Designing a minibinder against a Planctomycetaceae sulfurtransferase

This site on a sulfurtransferase from a Planctomycetaceae bacterium mixes lysines and arginines with exposed aromatic and small nonpolar side chains. A binder has to cover the greasy patches without stripping water from charges that it leaves unpaired.

Target sequence: MTKWKRLTSTAGIAVLVLLGSGCGQNRFQQEVETEKVAVKLARHMAEGEYEVISTAELKVLLEKKPEMVLVDAMPYEASFRKQHISGAVQFLFPKGTMETWDSGETAGKSEEEYEALLGEDKDKLVVVYCGFTACGRSHNAALWARRKGYKNVKRYPGGIYAWKGMGLPTVAAE

Starting binder, 66 residues: QDELEDLVRQLVRQQFAQAVQQRRQRRAQNGQAETVEDVANDWIDEADVEEETAKRLAKIRALMGQ

Predicted structure:
């Protein structure tokens, strides 16, 4: 009684109240959610003609300090200023696919400003990320890097959530 | 200050969670398949939570005359 009651006490109640989705789902229902995210990612990769890398691969890559640009596609005040991967530069993209450039969705910035952020060398490595795999901000960052002629574009789909989930450090901006 | 911010953040998350569940229930009741964009929209983005939290805090402080 005491062991099992502790597992369902205040912590269990707080988790159920605070969680927005996925709480109480069985493993079969969880697999449907995983499938949706996987299918979305696969279709985005085909559309955007970019490659993907895992958290472990990005960690190793950054340790080698290659000539590259790392883009954080999250909002500045709500995300980037508080936490980002060390060395990242910020450029906001929307969550929904941006088929034509809309500066209202990019904090007033133009596609030429994005190109300037990425630099003149179209062959250098560009890695882009956002918050988590289901969110499409970094799809847009990768898609538009490819459209502007950058040839070596990789999306890091796991983003800040997976980075922190593996216990890796973030930094803040000031 | 941190206590008020944390409370507001918790309430915002709860409201976002309820909105997601309502959208999912509506699609299920109508026999609608989830689209790729529905998948993205049904995840709670902490950046959205932070933005809404800041808006509510600013409004509360304005009503308090600060």
């Amino acid at each position: 009684m005491t062991k099992w009651k502790r597992l369902t006490s205040t912590a269990g109640i707080a988790v159920l109240v605070l969680l927005g989705s996925g709480c109480g789902q069985n493993r079969f229902q969880q697999e449907v959610e995983t499938e949706k995210v996987a299918v979305k990612l696969a279709r985005h990769m085909a559309e955007g003609e970019y490659e993907v890398i895992s958290t472990a691969e990005l960690k190793v890559l950054l340790e080698k300090k290659p000539e590259m640009v790392l883009v954080d596609a999250m909002p500045y005040e709500a995300s980037f200023r508080k936490q980002h991967i060390s060395g990242a530069v910020q450029f906001l993209f929307p969550k929904g696919t941006m088929e034509t450039w809309d500066s209202g969705e990019t904090a007033g910035k133009s596609e030429e400003e994005y190109e300037a952020l990425l630099g003149e060398d179209k062959d250098k490595l560009v890695v882009v990320y956002c918050g988590f795999t289901a969110c499409g901000r970094s799809h847009n960052a990768a898609l538009w890097a490819r459209r502007k002629g950058y040839k070596n574009v990789k999306r890091y789909p796991g983003g800040i959530y997976a980075w922190k989930g593996m216990g890796l450090p973030t930094v803040a901006a000031e | 200050q941190d206590e008020l911010e944390d409370l507001v953040r918790q309430l915002v998350r709860q409201q976002f969670a309820q909105a997601v569940q309502q959208r999912r229930q509506r699609r299920a009741q109508n026999g609608q398949a989830e689209t790729v964009e529905d998948v993205a929209n049904d995840w709670i983005d902490e950046a959205d939570v932070e933005e809404e939290t800041a808006k509510r805090l600013a409004k509360i402080r304005a009503l308090m005359g600060q």

Every structure and outcome here comes from computation, and none from experiment. Each mutant is made from the best design so far, called the parent sequence, and all swaps are in the binder.

The first mutant is V39→Q + E50→Q. In helix 2, V39 rests on target K36 and V37; in helix 3, E50 touches target A78 and forms a salt bridge with K82. According to the prediction, the pair makes the binder worse at holding the target. No reliable pose emerges. Losing either the nonpolar contact or the charge could be responsible.

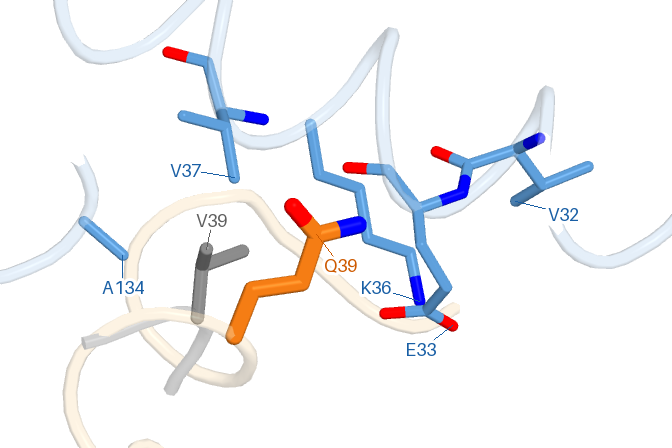
V39→Q laid onto the parent's pose, with the old side chain gray, the new one orange, and target residues including K36 and V37 blue. In every panel, a dashed line is a polar contact in that particular model; the discussion ignores those that don't recur across predictions.

E37→S shortens a helix 2 residue that only grazes target T97. The modelled interface is plausibly less stable. The binder cannot be placed with confidence, and so faint a contact does not explain why.

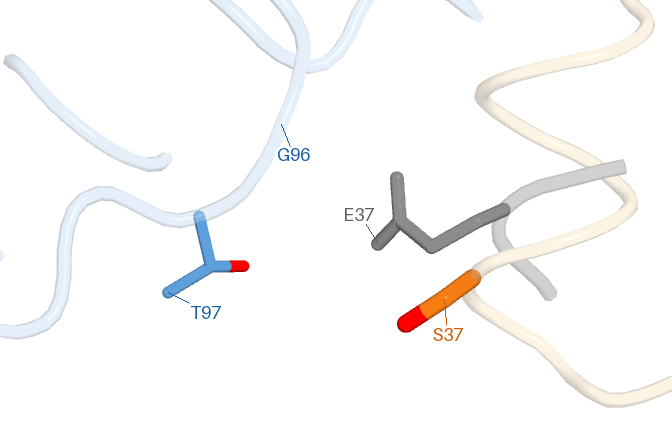
E37→S with target G96 and T97.

I44→F puts a ring on a loop residue whose backbone hydrogen-bonds to target Y161. This mutant is predicted to underperform the parent sequence. Its pose is uncertain; perhaps the loop cannot accommodate the ring while keeping that bond.

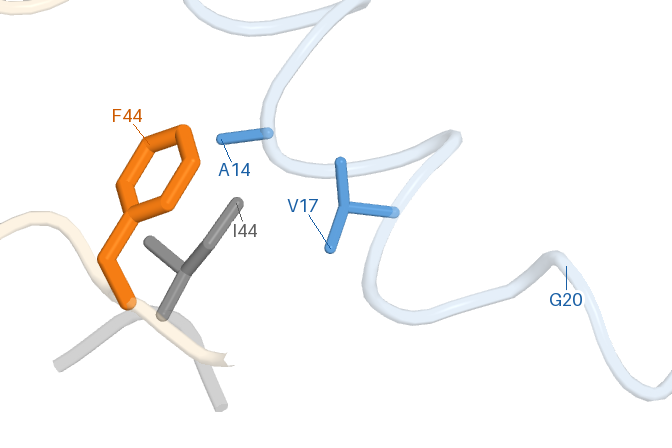
I44→F with target A14, V17 and G20.

E46→M + D48→H removes two acids from helix 3. E46 lies against target Y161 and makes a backbone hydrogen bond with it, while D48 pairs with target K95. The prediction is a poorer hold on the target. No dependable pose results. Losing the K95 pairing is a reasonable suspect, though neither swap is tested alone.

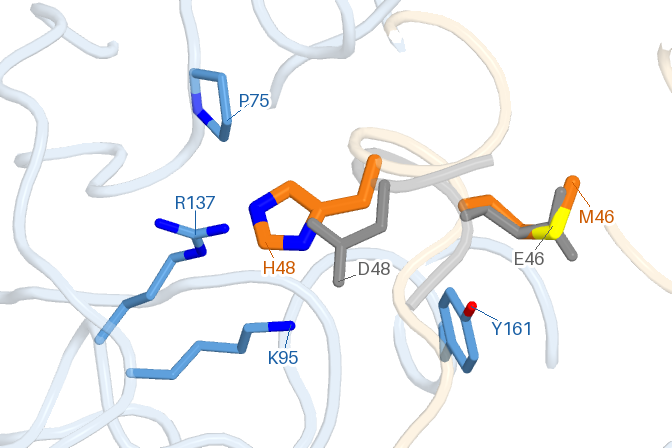
E46→M + D48→H laid onto the parent's pose, with target K95 and Y161.

V20→M + E51→Y changes a helix 1 residue with no lasting target contact and a helix 3 residue that touches target A78. The computed interface is plausibly about as stable as before. Y51 lies against target F132 and Y161 in a different pose, which may simply trade one set of contacts for another. The parent sequence stays.

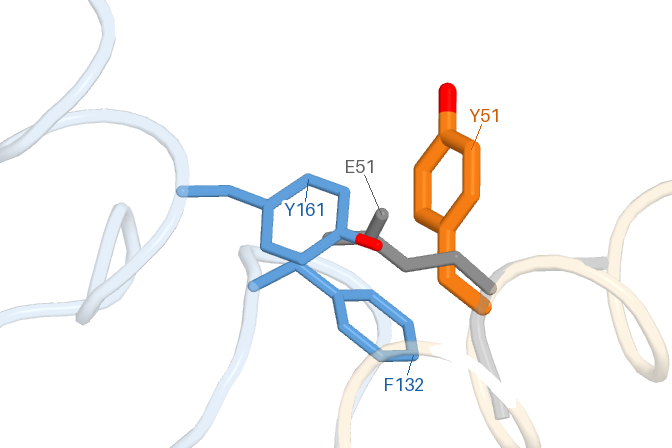
E51→Y with target F132 and Y161, the old binder laid onto the new pose.

Q21→L + D42→A replaces polar residues in helices 1 and 2, neither in steady contact with the target. The mutant is expected to fall behind the parent sequence. Its placement is unresolved, and the contacts offer no explanation.

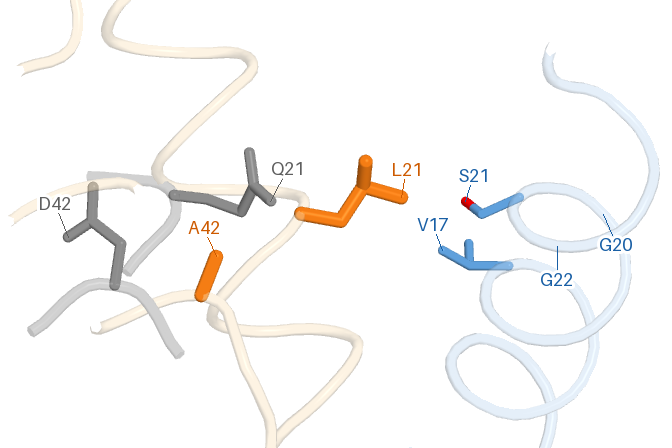
Q21→L + D42→A with target V17, G20, S21 and G22.

D45→S alters a loop aspartate that forms salt bridges with target K95 and R137 and leans on F132. According to the prediction, the binder holds the target less well. No clear pose remains, probably because neutral serine cannot balance this positive patch.

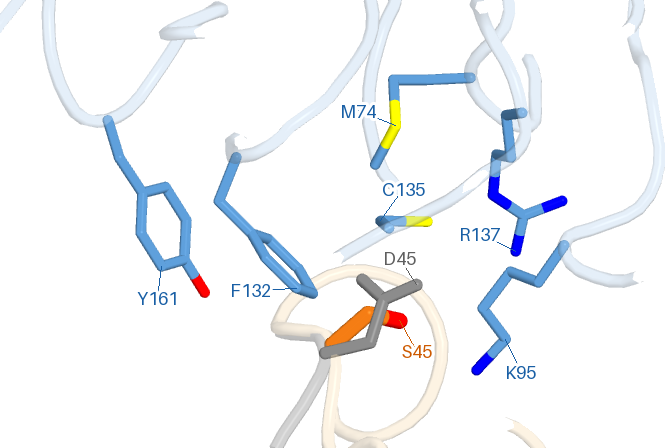
D45→S laid onto the parent's pose, with target K95, F132 and R137.

E34→Q + A47→E removes one acid and adds another. Loop residue E34 packs and pairs with target K36, close to the like charge of target E33; A47 in helix 3 touches target P75. The predicted interface is plausibly less stable. The pose is unsettled, and either the lost salt bridge or crowding near P75 might be the cause.

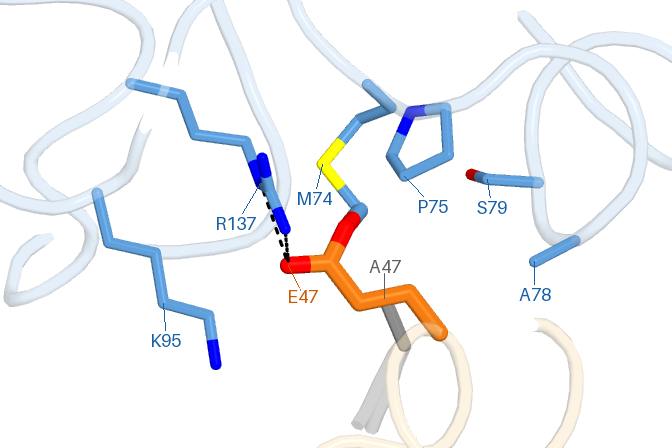
A47→E with target M74, P75 and A78.

A40→G removes a helix 2 methyl group at a position that brushes target K40 and A134. The mutant is predicted to outperform the parent sequence, and replaces it. G40 only skims target F132 and A134, but binder V36 gains contact with target R43, and binder E37 hydrogen-bonds to target K40 and H44. Binder R24 and D45 lose their salt bridges to target E33 and R137, respectively. Glycine may let the helix settle differently against the surface.

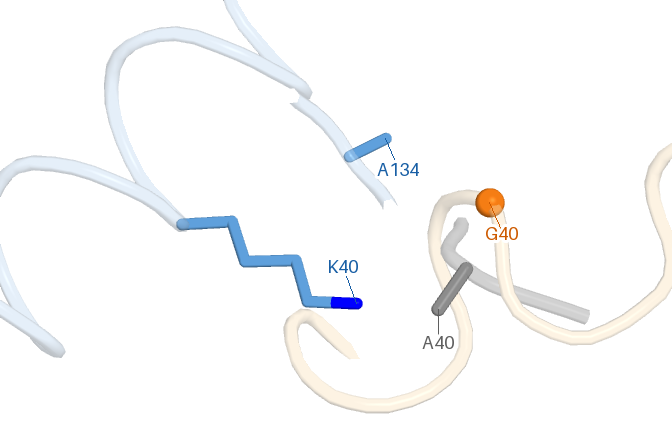
A40→G with target K40 and A134.

E37→R + D48→Y changes the glutamate now bonded to target K40 and H44, along with the aspartate paired with target K95. The prediction is a far worse hold. No trustworthy pose is found. Arginine could repel K40, and tyrosine cannot supply the salt bridge, so either swap may contribute.

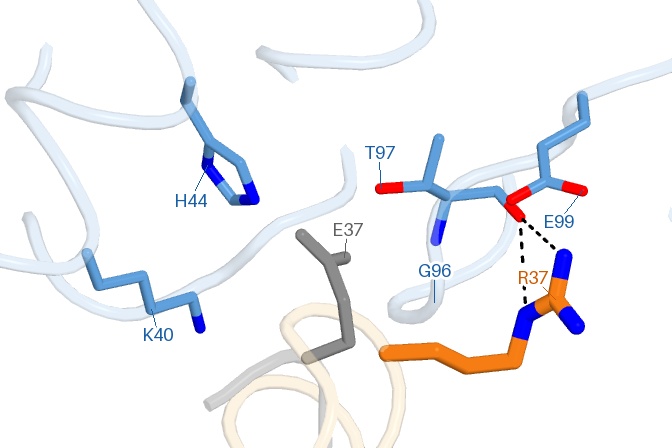
E37→R with target K40, H44 and E99.

D45→P + A47→L replaces the loop's contact with target K95 and F132, and the small side chain on target P75. The modelled interface is plausibly much less stable. The binder finds no definite position. Proline removes a charge and restricts the backbone, while leucine may be too large.

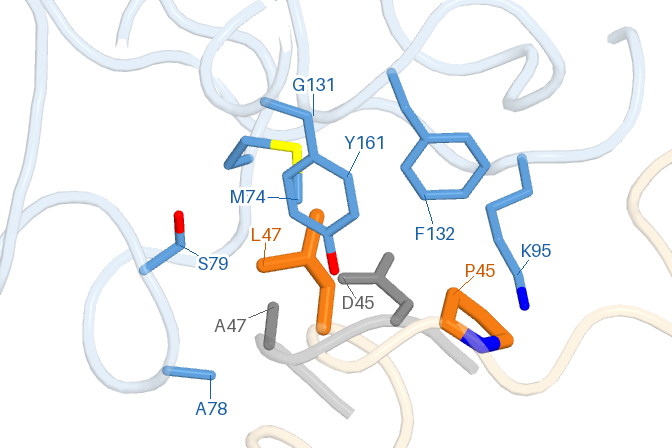
D45→P + A47→L with target A78, K95 and F132.

V36→L lengthens a helix 2 side chain resting on target K40 and R43. In the prediction it surpasses the parent sequence, and the swap is kept. L36 retains both contacts and adds a backbone hydrogen bond to K40. The pose shifts, restoring binder R24's salt bridge with target E33 while binder E37 loses its hydrogen bonds. Leucine probably fits better along the hydrocarbon stems of lysine and arginine.

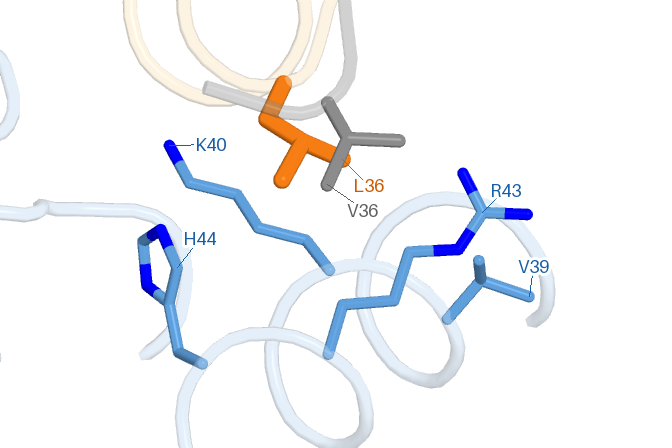
V36→L with target K40, R43 and H44.

I44→K puts a positive charge on the loop residue whose backbone bonds to target Y161. According to the prediction, the binder becomes far worse at holding the target. K44 has no lasting contact, the pose moves, and neighboring D45 loses its salt bridge with target K95. Since phenylalanine also fared poorly here, both shape and charge may matter in positioning the loop.

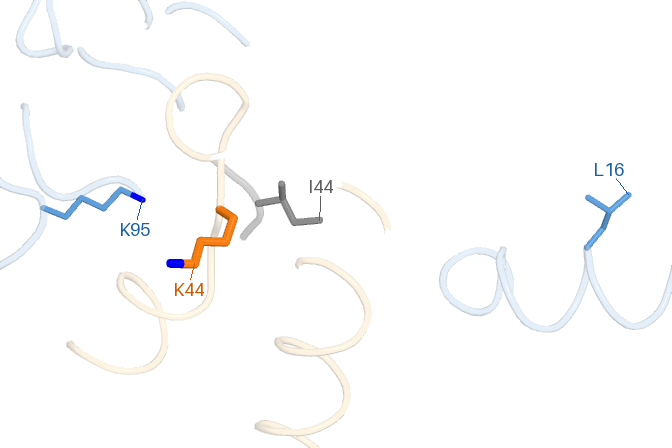
I44→K with target L16 and K95.

Q10→Y + R24→G alters helix 1. Q10 has no steady target contact, while R24 pairs with target E33 near the like charge of target K36. The computed interface is plausibly far less stable. Neither new residue engages the target, and in the shifted pose binder W43 leaves target V37 and A134. The lost salt bridge or a helix loosened by glycine could explain this, though Y10 may contribute.

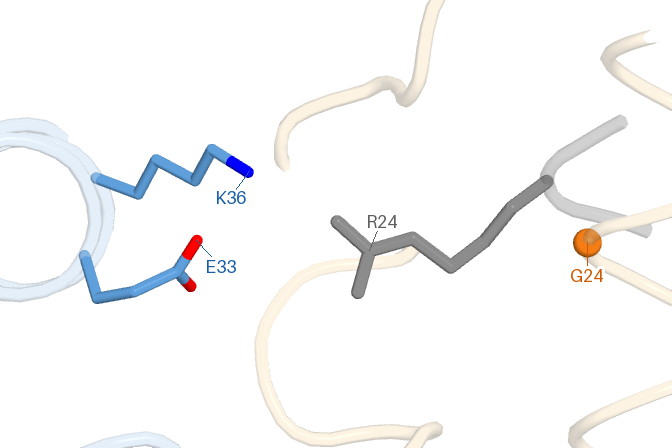
R24→G with target E33 and K36.

E50→V replaces the glutamate that touches target A78 and pairs with K82. The mutant is predicted to fall far below the parent sequence. It has no reliable pose. Valine, like the earlier glutamine, lacks the negative charge, which suggests that the K82 pairing matters.

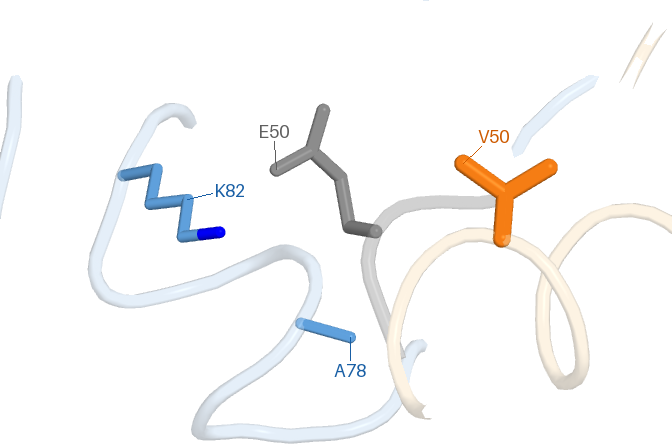
E50→V laid onto the parent's pose, with target A78 and K82.

D45→P, now alone, replaces the aspartate lying against target K95 and F132. The predicted hold is much weaker. Again no clear pose emerges. Serine and proline differ greatly in flexibility but both lack a charge, so the missing salt bridge with K95 is the simplest shared explanation.

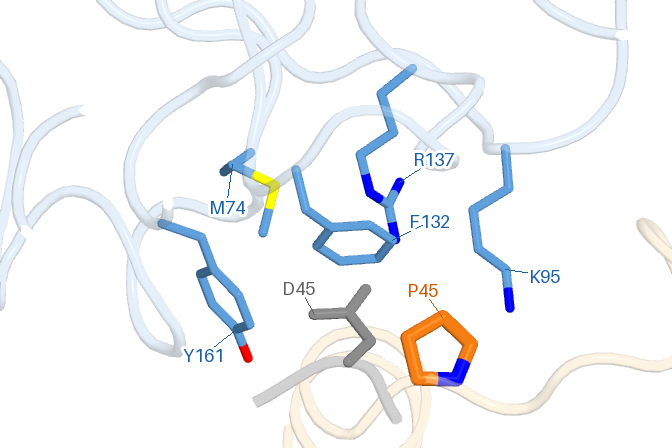
D45→P with target K95, F132 and R137.

W43→V + I44→L changes adjacent loop residues. W43 covers target V37, F132 and A134, and I44 makes the backbone bond to target Y161. The modelled interface is plausibly more stable, and both swaps are kept. V43 touches only F132, L44 preserves the bond, and the shifted pose gives up some packing, including binder A47 on target P75. The contacts do not explain the gain; the loop may sit more comfortably, but neither swap can be credited alone.

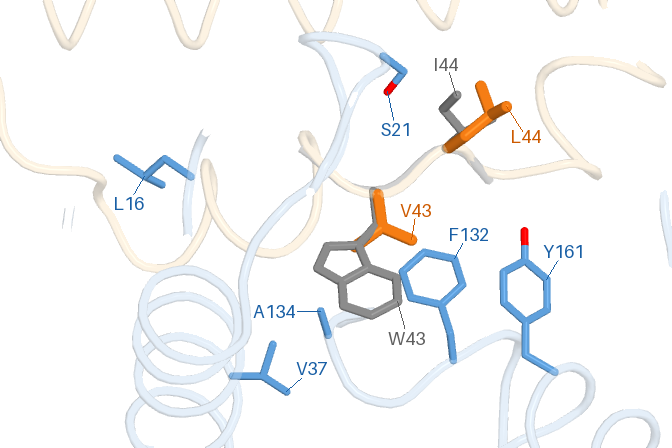
W43→V + I44→L with target V37, F132, A134 and Y161.

The best design overall carries V36→L + A40→G + W43→V + I44→L. It is predicted to hold the target far better than the starting binder, with a confidently modelled interface.

Final sequence: QDELEDLVRQLVRQQFAQAVQQRRQRRAQNGQAETLEDVGNDVLDEADVEEETAKRLAKIRALMGQ

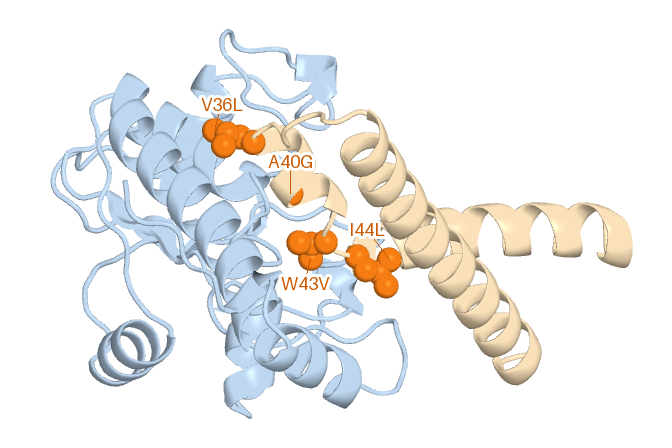
The final complex, with the target pale blue, the binder pale orange, and side chains that differ from the start as orange spheres.

For this target, the predictions favor acids facing the lysines. The evidence is clearest for binder D45 against target K95 and binder E50 against target K82. Binder D48, E34 and R24 pair with target K95, K36 and E33, respectively, though each was changed only alongside another residue. Between these charges, the predictions favor aliphatic side chains: binder L36 on target K40 and R43, and binder V39 on target K36, V37 and K40, with glycine at binder position 40.

In the binder's loop, they favor V43 and L44 together, with valine on target F132 and the backbones of L44 and nearby E46 bonded to target Y161. They disfavor removing the paired acids, placing proline or serine at binder position 45, and putting lysine or phenylalanine at position 44.